# Recognition of an oxygenase ferredoxin subunit by an antibody Fv

A surface made mostly of loops, with rings and charges side by side, asks two things of a binder: it must cover the rings closely, and it must replace the water it strips from the polar groups between them. The non-heme iron oxygenase ferredoxin subunit from Chloroflexota presents such a site, where histidine, tryptophan and proline lie among charged side chains.

Target sequence: MKANEFRPAQLKPGQVTRLHVDGEPVAVYNVDGVFFATHDHCTHARGPLSEGRLDGKKIICPWHDSCFDVTDGSVLCGPARKPVKTYQVTVAGEIARVE

Starting antibody: VH: QVQLQESGPGLVKPSETLSLTCTVSGGFGPYRSVFWGWIRQPPGKGLEWIGSIDYSGSTKYNPSLKSRVTISVDTSKNQFSLKMNSMTAADTAVYYCARQSGFKSEIDGGYYLTDFYYWGQGTLVTVSS VL: QSALTQPPSVSGAPGQRVAISCTGSSANIGDDVILHWYQQLPRTAPKLLIYGDEPHDSGVPDRFSGSQSGTSASLVITGLQPEDEADYFCQSYDISLNTVVFGTGTKVTVL

This is the structural model for those sequences.
Amino acid sequence: MKANEFRPAQLKPGQVTRLHVDGEPVAVYNVDGVFFATHDHCTHARGPLSEGRLDGKKIICPWHDSCFDVTDGSVLCGPARKPVKTYQVTVAGEIARVE
Amino acid sequence: QVQLQESGPGLVKPSETLSLTCTVSGGFGPYRSVFWGWIRQPPGKGLEWIGSIDYSGSTKYNPSLKSRVTISVDTSKNQFSLKMNSMTAADTAVYYCARQSGFKSEIDGGYYLTDFYYWGQGTLVTVSS
Amino acid sequence: QSALTQPPSVSGAPGQRVAISCTGSSANIGDDVILHWYQQLPRTAPKLLIYGDEPHDSGVPDRFSGSQSGTSASLVITGLQPEDEADYFCQSYDISLNTVVFGTGTKVTVL
């Protein structure tokens, strides 16, 4: 399985995982059965979003509690001020790809 | 909002053991990239890191204090604790607990610790007969 | 013990510029080591002021800035205000000792 792929069955609703797209760390979120992906680094201090807490579509950075909407990368709460890059998730059978 | 509060006795006799607890509200974990630290400050002096612990119970200690320090975590109570043996007058200080950012490197297995963002208010511990 | 050395005190009049140095080693100040600054008001806990070379949050006034070069770092306060009177500490992680290190501390006095 490639670095930018994951098994949807292994990522349960409310869970977050981390993989790599072209060498960049990317967080993948399961929000009520729908998968989203953002860059893993918080735009404030590069804290790992995949190790934070997912609350609905809101990911809360574990370092300083910046938070982002995982569906579009927008900032919902500071100290971060810039959106996080998003990636596309394509599900094909037992494998999903992030690009 | 994350809040930390130190609790424990403010007076300890020489040679006895200090025991402090930090209670965390608003986000104890589990977070792999978060550590919980103890820092002390003698009156009118600088800050000294004592040690840190993660949610799994893995610890890192200041080498100068390691022989007499134990830090532990109780995830069921959202608490972490400090025990420091053989207290002397030189250990009189304000003791702070704090939430620390960091991560364990997957490449070399080392712990990389960085800033302290959320701090407790501190508790003065006096070592006196 | 690894140490980050700061001047014990610095003073300035309101509106002036003050700078606080933090001097260490390649193991605790360098390209791969992020250094932070804390402000400690009297009888309060330290507060994270500068993360690396940037203000930590939007509440930190623009007059505070950090920089780092070689084995030294500097916190600069421009337009000094009476409320800036506090103790300031640098802090990093010493990679050779795997130890958190705080600077010796600098008292800023506003005249």

Structures and changes in binding alike come from computation, and none has been measured. Numbering is sequential along each chain; antibody residues carry the label VH or VL, and unlabelled residues belong to the target. Each trial is compared with the parent, the best design up to that point.

Trial 1. VH Y31W + VH R99S + VH Y117L + VL Y51H is predicted to impair binding severely. In the parent, VH Arg99 forms a salt bridge with Asp65 and a hydrogen bond to the Pro62 backbone, VH Tyr31 rests on Pro62, and VH Tyr117 and VL Tyr51 both meet His64. The variant cannot be placed reliably on the target. Losing the charge while altering several rings may remove too much support at once.

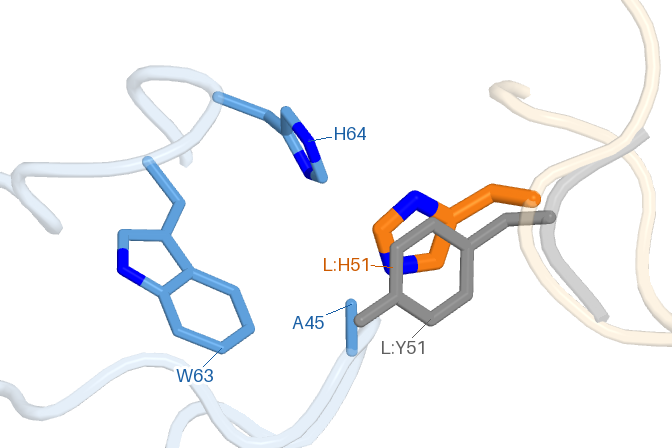
VL Y51H overlaid on the parent's pose, with the old side chain gray, the new one orange, and target Ala45, Trp63 and His64 blue. Throughout, dashed lines are the polar contacts of just the one model drawn; the text follows the consensus of the predictions, so the two can differ.

Trial 2. With VH R32K + VH S101M, predicted affinity falls sharply. The parent's VH Arg32 only grazes Glu51, whereas VH Ser101 lies against Trp63. No dependable binding geometry emerges for the variant. A long methionine may crowd the indole ring, although its effect cannot be separated from that of the lysine.

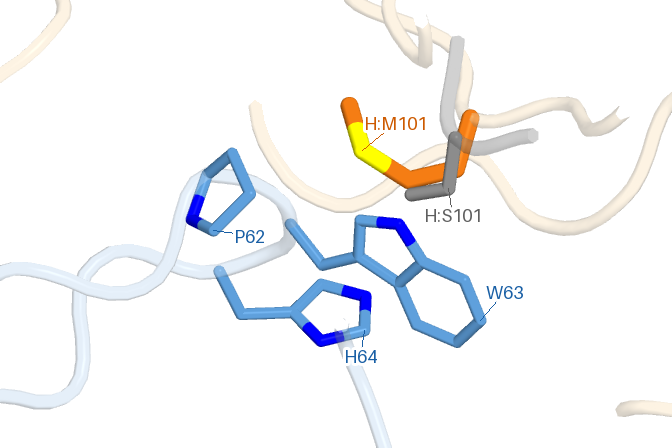
VH S101M beside target Pro62, Trp63 and His64.

Trial 3. VH Y31Q + VH R32I leaves computed binding essentially unchanged, and the parent stays. VH Gln31 gives up the tyrosine's packing on Pro62 for glancing contacts, while VH Ile32 settles against Glu51 and VH Ser33 gains contact with Pro62. These shifts may offset one another, which suggests that an aromatic ring at VH 31 is dispensable.

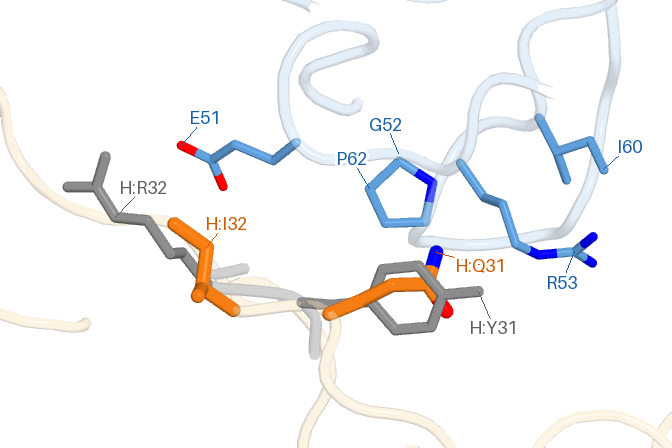
VH Y31Q + VH R32I with target Glu51, Gly52, Arg53, Ile60 and Pro62.

Trial 4. VL I34V + VL H56M is expected to enhance affinity, and the variant becomes the parent. VL 34 has no persistent target contact in either form. VL Met56, like the histidine, packs against His44 and His64 and makes a backbone hydrogen bond with His44. A flexible thioether may fit these rings better, but the unchanged contacts do not establish the cause.

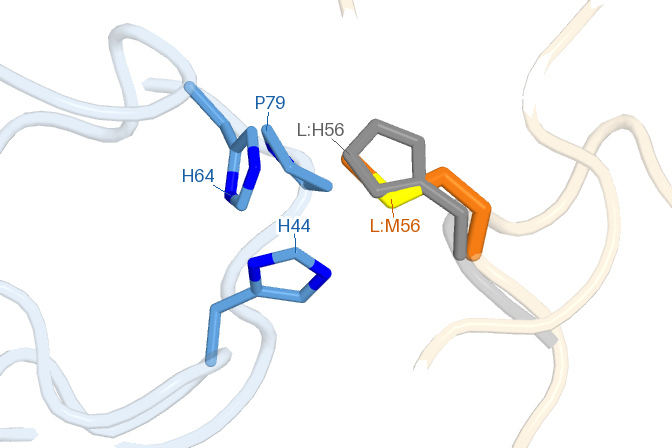
VL H56M with target His44, His64 and Pro79.

Trial 5. For VH E106Y + VH Y117Q + VH Y118F + VL M56F, the predicted effect is strongly negative. Lacking a hydroxyl, VH Phe118 loses the hydrogen bond to Asp65 and only skims the surface. VH Gln117 and VL Phe56 keep their predecessors' contacts, and VH 106 remains unengaged. Looser packing around His64 and Asp65 is a possible cause, but no single substitution can be blamed.

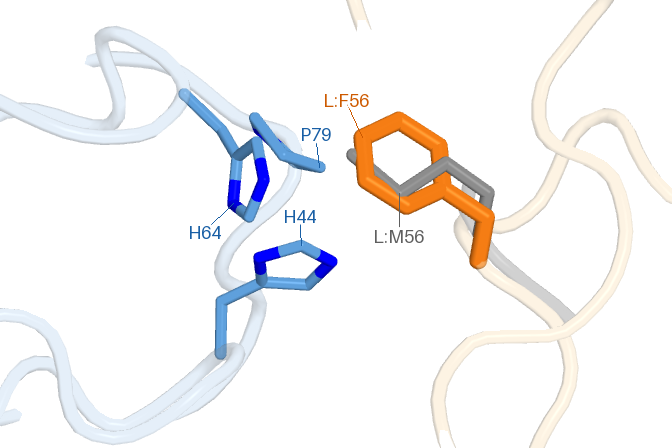
VL M56F with target His44, His64 and Pro79.

Trial 6. VH Y31I + VH T114Q is expected to reduce affinity. VH Ile31 still covers Pro62 but exchanges Gly52 for Glu51, and VH 114 has no steady contact before or after. Elsewhere, VH Arg99 gains a hydrogen bond to the Trp63 backbone, while VL Met56 loses its backbone bond with His44. The cost may therefore arise indirectly, through a small rearrangement across the interface.

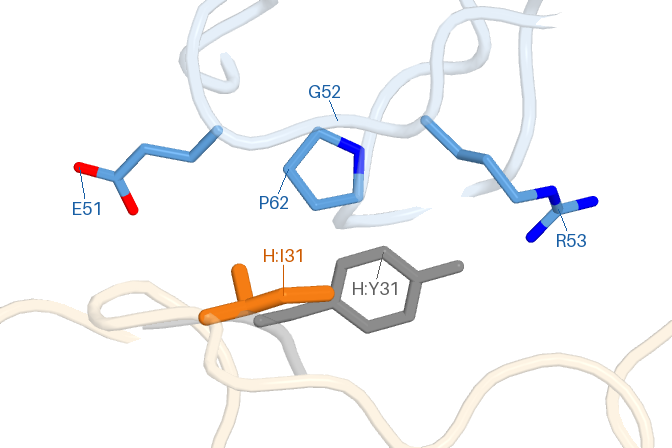
VH Y31I near target Glu51, Gly52, Arg53 and Pro62.

Trial 7. With VH R99Y + VH E106Y + VL Y51F + VL D57S, computed binding goes down. VH Tyr99 preserves the hydrogen bond to the Pro62 backbone, but a neutral phenol cannot form the salt bridge with Asp65. Contacts at the other substituted positions are unaltered, though VL Met56 again loses its bond with His44. These losses appear to outweigh new contacts from VH 31 to 33 with Glu51 and Trp63.

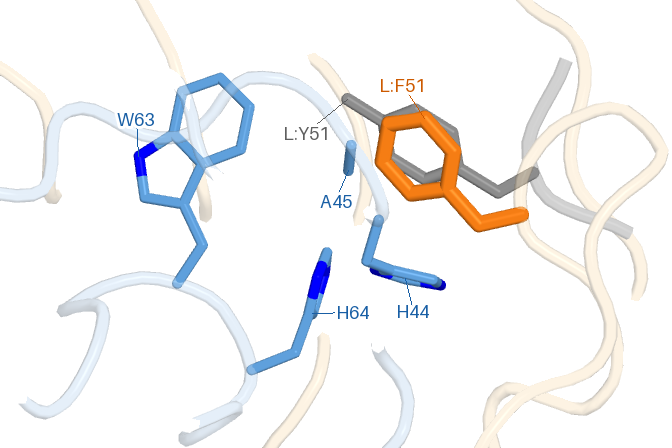
VL Y51F among target His44, Ala45, Trp63 and His64.

Trial 8. VH Y31I + VH S101P + VH G102A + VH Y112R is predicted to improve binding and is carried forward. VH Ile31 retains Pro62, VH Pro101 lies against Trp63, and VH Arg112 makes no lasting contact. VH Ala102 loses the glycine's backbone hydrogen bond with Trp63, but VH Ser33 gains packing and a hydrogen bond there, and VH Arg32 gains a backbone bond with Glu51. Proline may stiffen its loop while offering the indole a compact nonpolar face. VH Y31I also appears in trial 6, so the accompanying substitutions evidently matter.

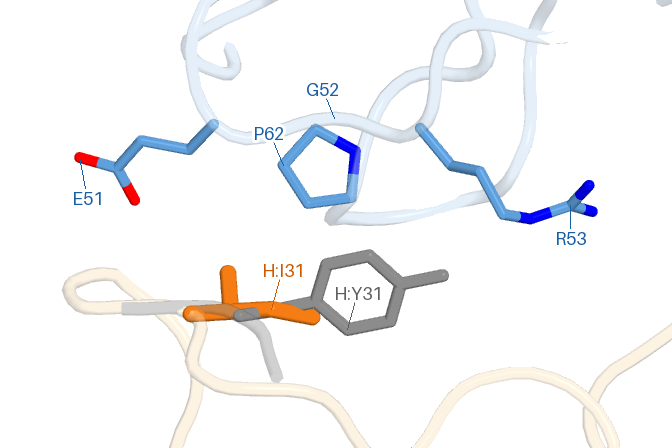
VH Y31I with target Glu51, Gly52, Arg53 and Pro62.

Trial 9. After VH S33G + VH P101E + VH Y117N + VH Y118I, predicted affinity falls steeply. The parent's VH Ser33 touches Pro48 and hydrogen-bonds to Glu51 and Trp63, while VH Tyr117 and VH Tyr118 cover His64 and Asp65. The variant has no trustworthy bound arrangement. Removing the serine hydroxyl and both aromatic rings, while placing a carboxylate near Trp63, plausibly disrupts much of the interface.

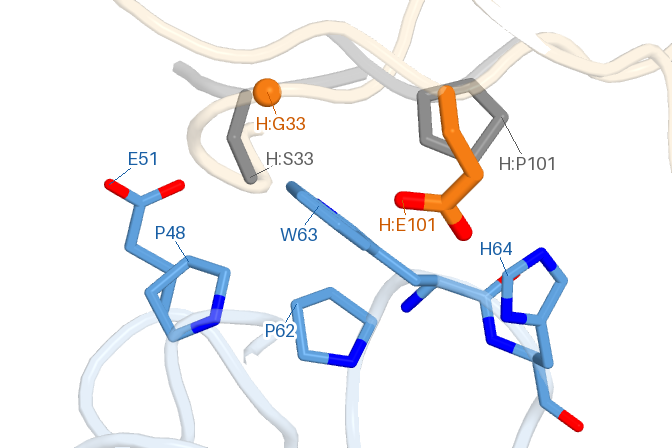
VH S33G + VH P101E overlaid on the parent's pose, with target Pro48, Glu51 and Trp63.

Trial 10. The substitutions VH I31L + VH R32F have a negative predicted effect. VH Leu31 meets Pro62 as the isoleucine does, but VH Phe32 loses the backbone hydrogen bond with Glu51 and scarcely reaches that residue. The lost bond is a likelier explanation than charge alone, since trial 3 removes the same arginine without a net penalty.

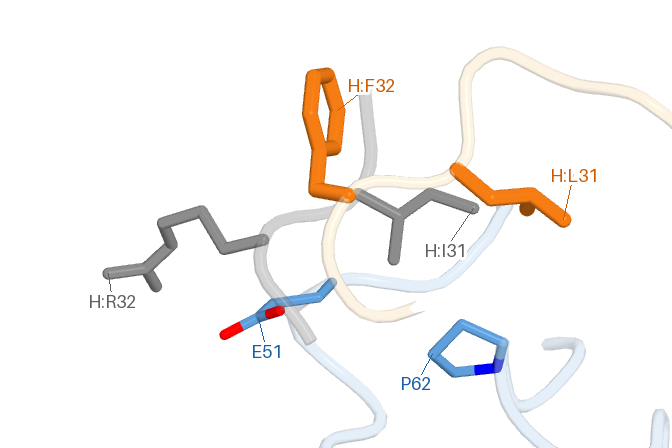
VH I31L + VH R32F beside target Glu51 and Pro62.

Trial 11. VL M56S + VL S58Q is predicted to impair binding. VL Ser56 keeps the backbone hydrogen bond with His44 but no longer packs against His44 or His64, and VH Ser33 loses its backbone bond with Glu51. New contact between VL Gln58 and Arg81 does not compensate. Serine is probably too short to cover the histidine rings.

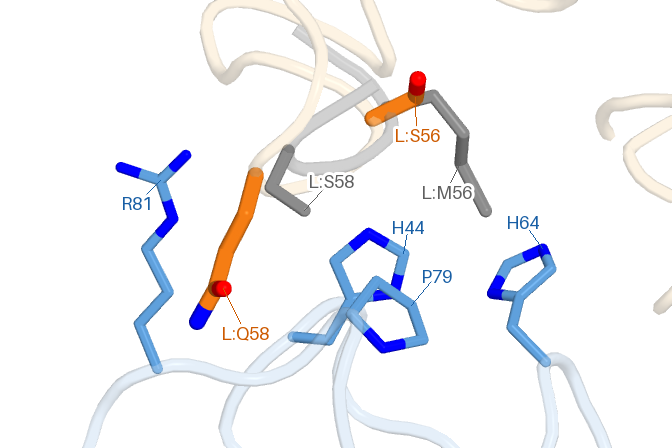
VL M56S + VL S58Q with target His44, His64, Pro79 and Arg81.

Trial 12. With VH S33N + VH P101A + VH F103D + VH Y118F, computed binding goes down greatly. Of the serine's hydrogen bonds, VH Asn33 retains only the backbone bond with Trp63, and VH Arg32 also loses its bond with Glu51. VH Ala101 and VH Asp103 still touch Trp63, although burying a carboxylate against an indole is usually costly. VH Phe118 packs against His64 and Asp65 without a hydrogen bond. The weakened network around Glu51 and Trp63 is a likely contributor.

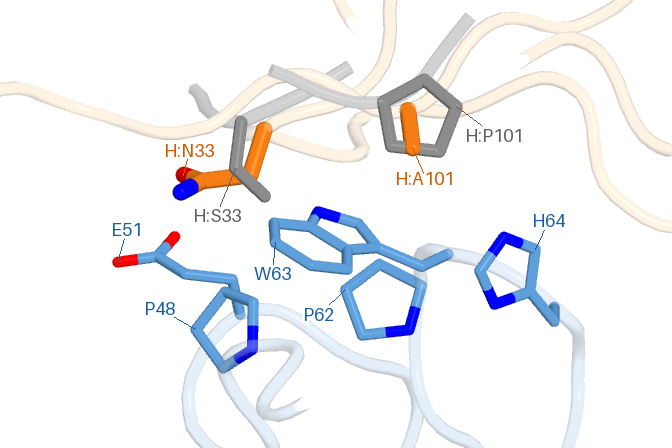
VH S33N + VH P101A with target Pro48, Glu51 and Trp63.

Trial 13. VH S33N + VH P101T + VH F103R + VL Y51R is expected to reduce affinity markedly. The antibody shifts on the target: VH Arg103 leaves Trp63, VL Arg51 meets Trp63 instead of Ala45 and His64, and VH Asn33 keeps only a hydrogen bond to Glu51. VH Tyr118 parts from Asp65 and bonds to the His64 backbone. Extra packing by VH Thr101 and VH Tyr117 seems a poor exchange for the original fit.

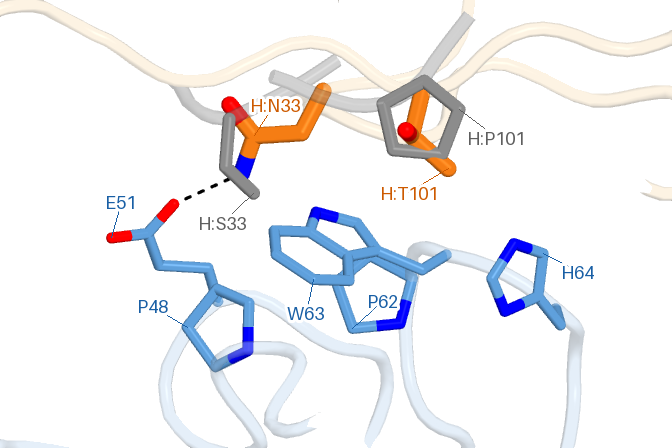
VH S33N + VH P101T with target Pro48, Glu51, Trp63 and His64.

Trial 14. For VH R99L + VH Y117F, the predicted effect is large and negative. Leucine's side chain cannot donate the hydrogen bond that VH Arg99 gives the Pro62 backbone, whereas phenylalanine preserves the ring that VH Tyr117 lays against His64. The arginine is thus the more probable source of the loss, though the variant's placement is too uncertain to confirm this.

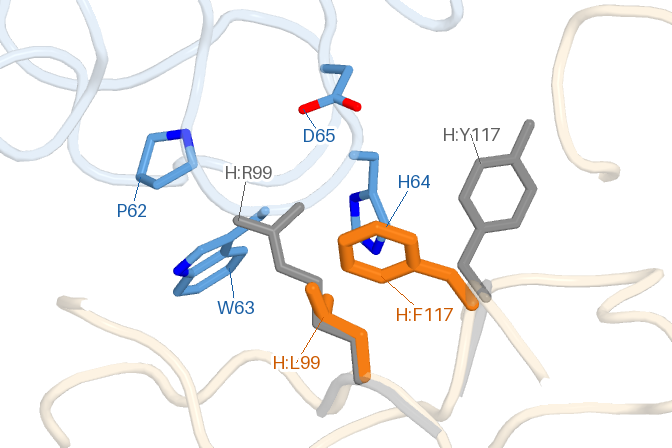
VH R99L + VH Y117F overlaid on the parent's pose, with target Pro62, Trp63, His64 and Asp65.

Trial 15. With VH I31Y + VL M56D, predicted affinity falls. VL Asp56 loses the methionine's packing against the histidines and its backbone bond with His44. VH Tyr31 regains Gly52, but VH Arg32 loses its backbone bond with Glu51. As in trial 11, a short polar side chain at VL 56 seems ill suited to covering rings.

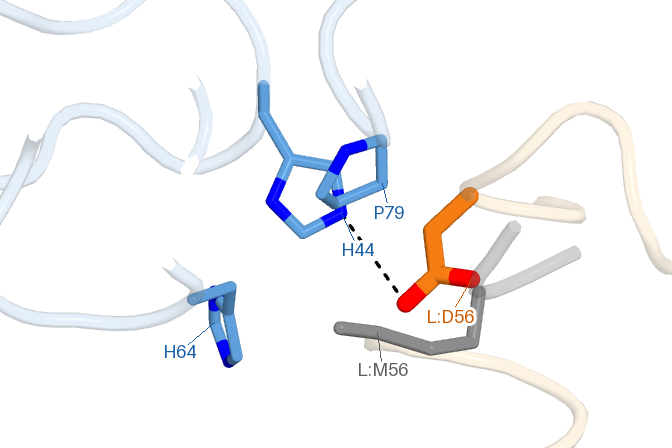
VL M56D near target His44, His64 and Pro79.

Trial 16. On introducing VH D54S + VH Y118F + VL D32G + VL T99A, computed binding goes up, giving a new parent. Only VH 118 steadily contacts the target, trading its hydrogen bond to Asp65 for packing that includes His64. VH Val2 gains a backbone bond with Asp65, VH Pro101 reaches His64, and VL Met56 reaches Pro79. Removing the aspartates may also ease repulsion from the target's carboxylates. VH Y118F occurs in trials 5 and 12 too, so it cannot take the credit alone.

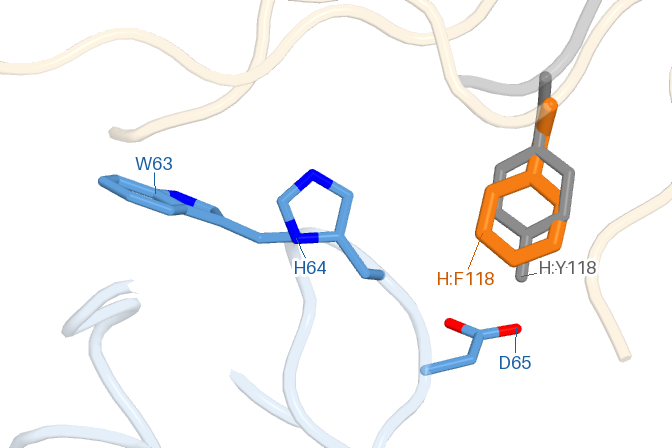
VH Y118F beside target Trp63, His64 and Asp65.

Trial 17. VH G26Y + VH I31Y + VH F118W + VL D57F is predicted to impair binding greatly. VH Tyr26 hydrogen-bonds to Arg53, and VH Tyr31 and VH Trp118 broaden their packing. However, VL Phe57 and VL Met56 lose close contact with Pro79, and VH Val2 loses its bond with Asp65. The added bulk may create local contacts at the expense of the overall fit.

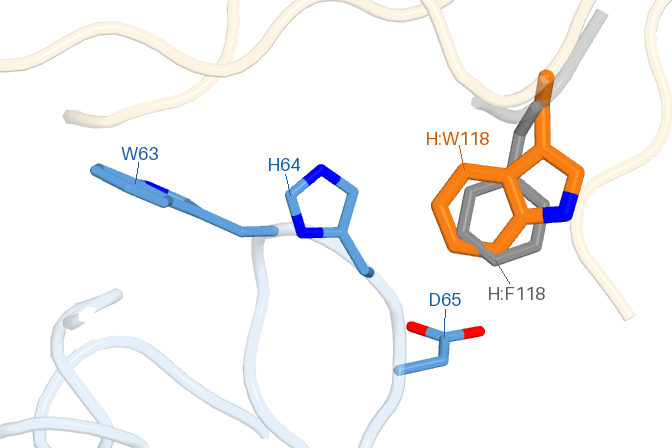
VH F118W beside target Trp63, His64 and Asp65.

The best design is that of trial 16, with predicted binding far better than at the start. It carries VH Y31I + D54S + S101P + G102A + Y112R + Y118F and VL D32G + I34V + H56M + T99A.

Final antibody: VH: QVQLQESGPGLVKPSETLSLTCTVSGGFGPIRSVFWGWIRQPPGKGLEWIGSISYSGSTKYNPSLKSRVTISVDTSKNQFSLKMNSMTAADTAVYYCARQPAFKSEIDGGYRLTDFYFWGQGTLVTVSS VL: QSALTQPPSVSGAPGQRVAISCTGSSANIGDGVVLHWYQQLPRTAPKLLIYGDEPMDSGVPDRFSGSQSGTSASLVITGLQPEDEADYFCQSYDISLNAVVFGTGTKVTVL

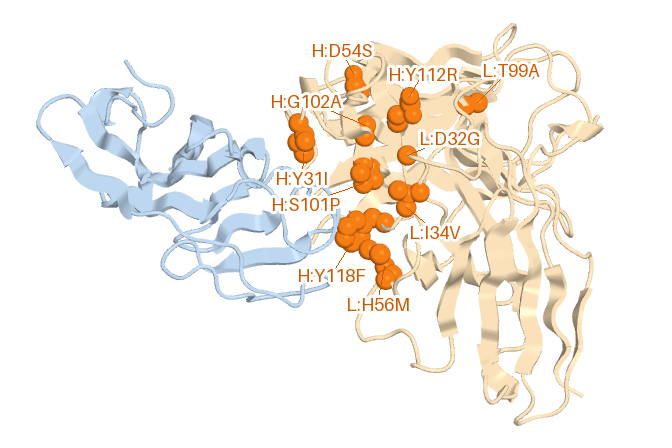
The final complex, with the target pale blue, the antibody pale orange, and side chains that differ from the start as orange spheres.

The predictions favor a binder that encloses Pro62, Trp63 and His64 in well-fitted, largely nonpolar side chains. VH Ile31 and VH Val34 cover the proline, while VH Pro101 and VH Phe103 cover the tryptophan. VH Tyr117, VH Phe118 and VL Tyr51 surround His64, which also hydrogen-bonds to VH Asp115. At VL 56, a flexible methionine spans His44, His64 and Pro79.

They also favor precise polar anchors: a small hydroxyl side chain at VH 33 for Glu51 and Trp63, and arginine at VH 99 for Asp65 and the neighboring backbone. VH Arg32 adds a salt bridge with Glu51 in the final model. VH 31 appears more adaptable, and the hydroxyl at VH 118 can be spared in a suitable setting.

Because every trial combines substitutions, these preferences remain inferences. On that footing, the predictions disfavor replacing VH Ser33 or VH Arg99, putting charges at VH 101 or 103 beside Trp63, shortening VL 56 to a polar residue, and adding several large aromatic side chains at once.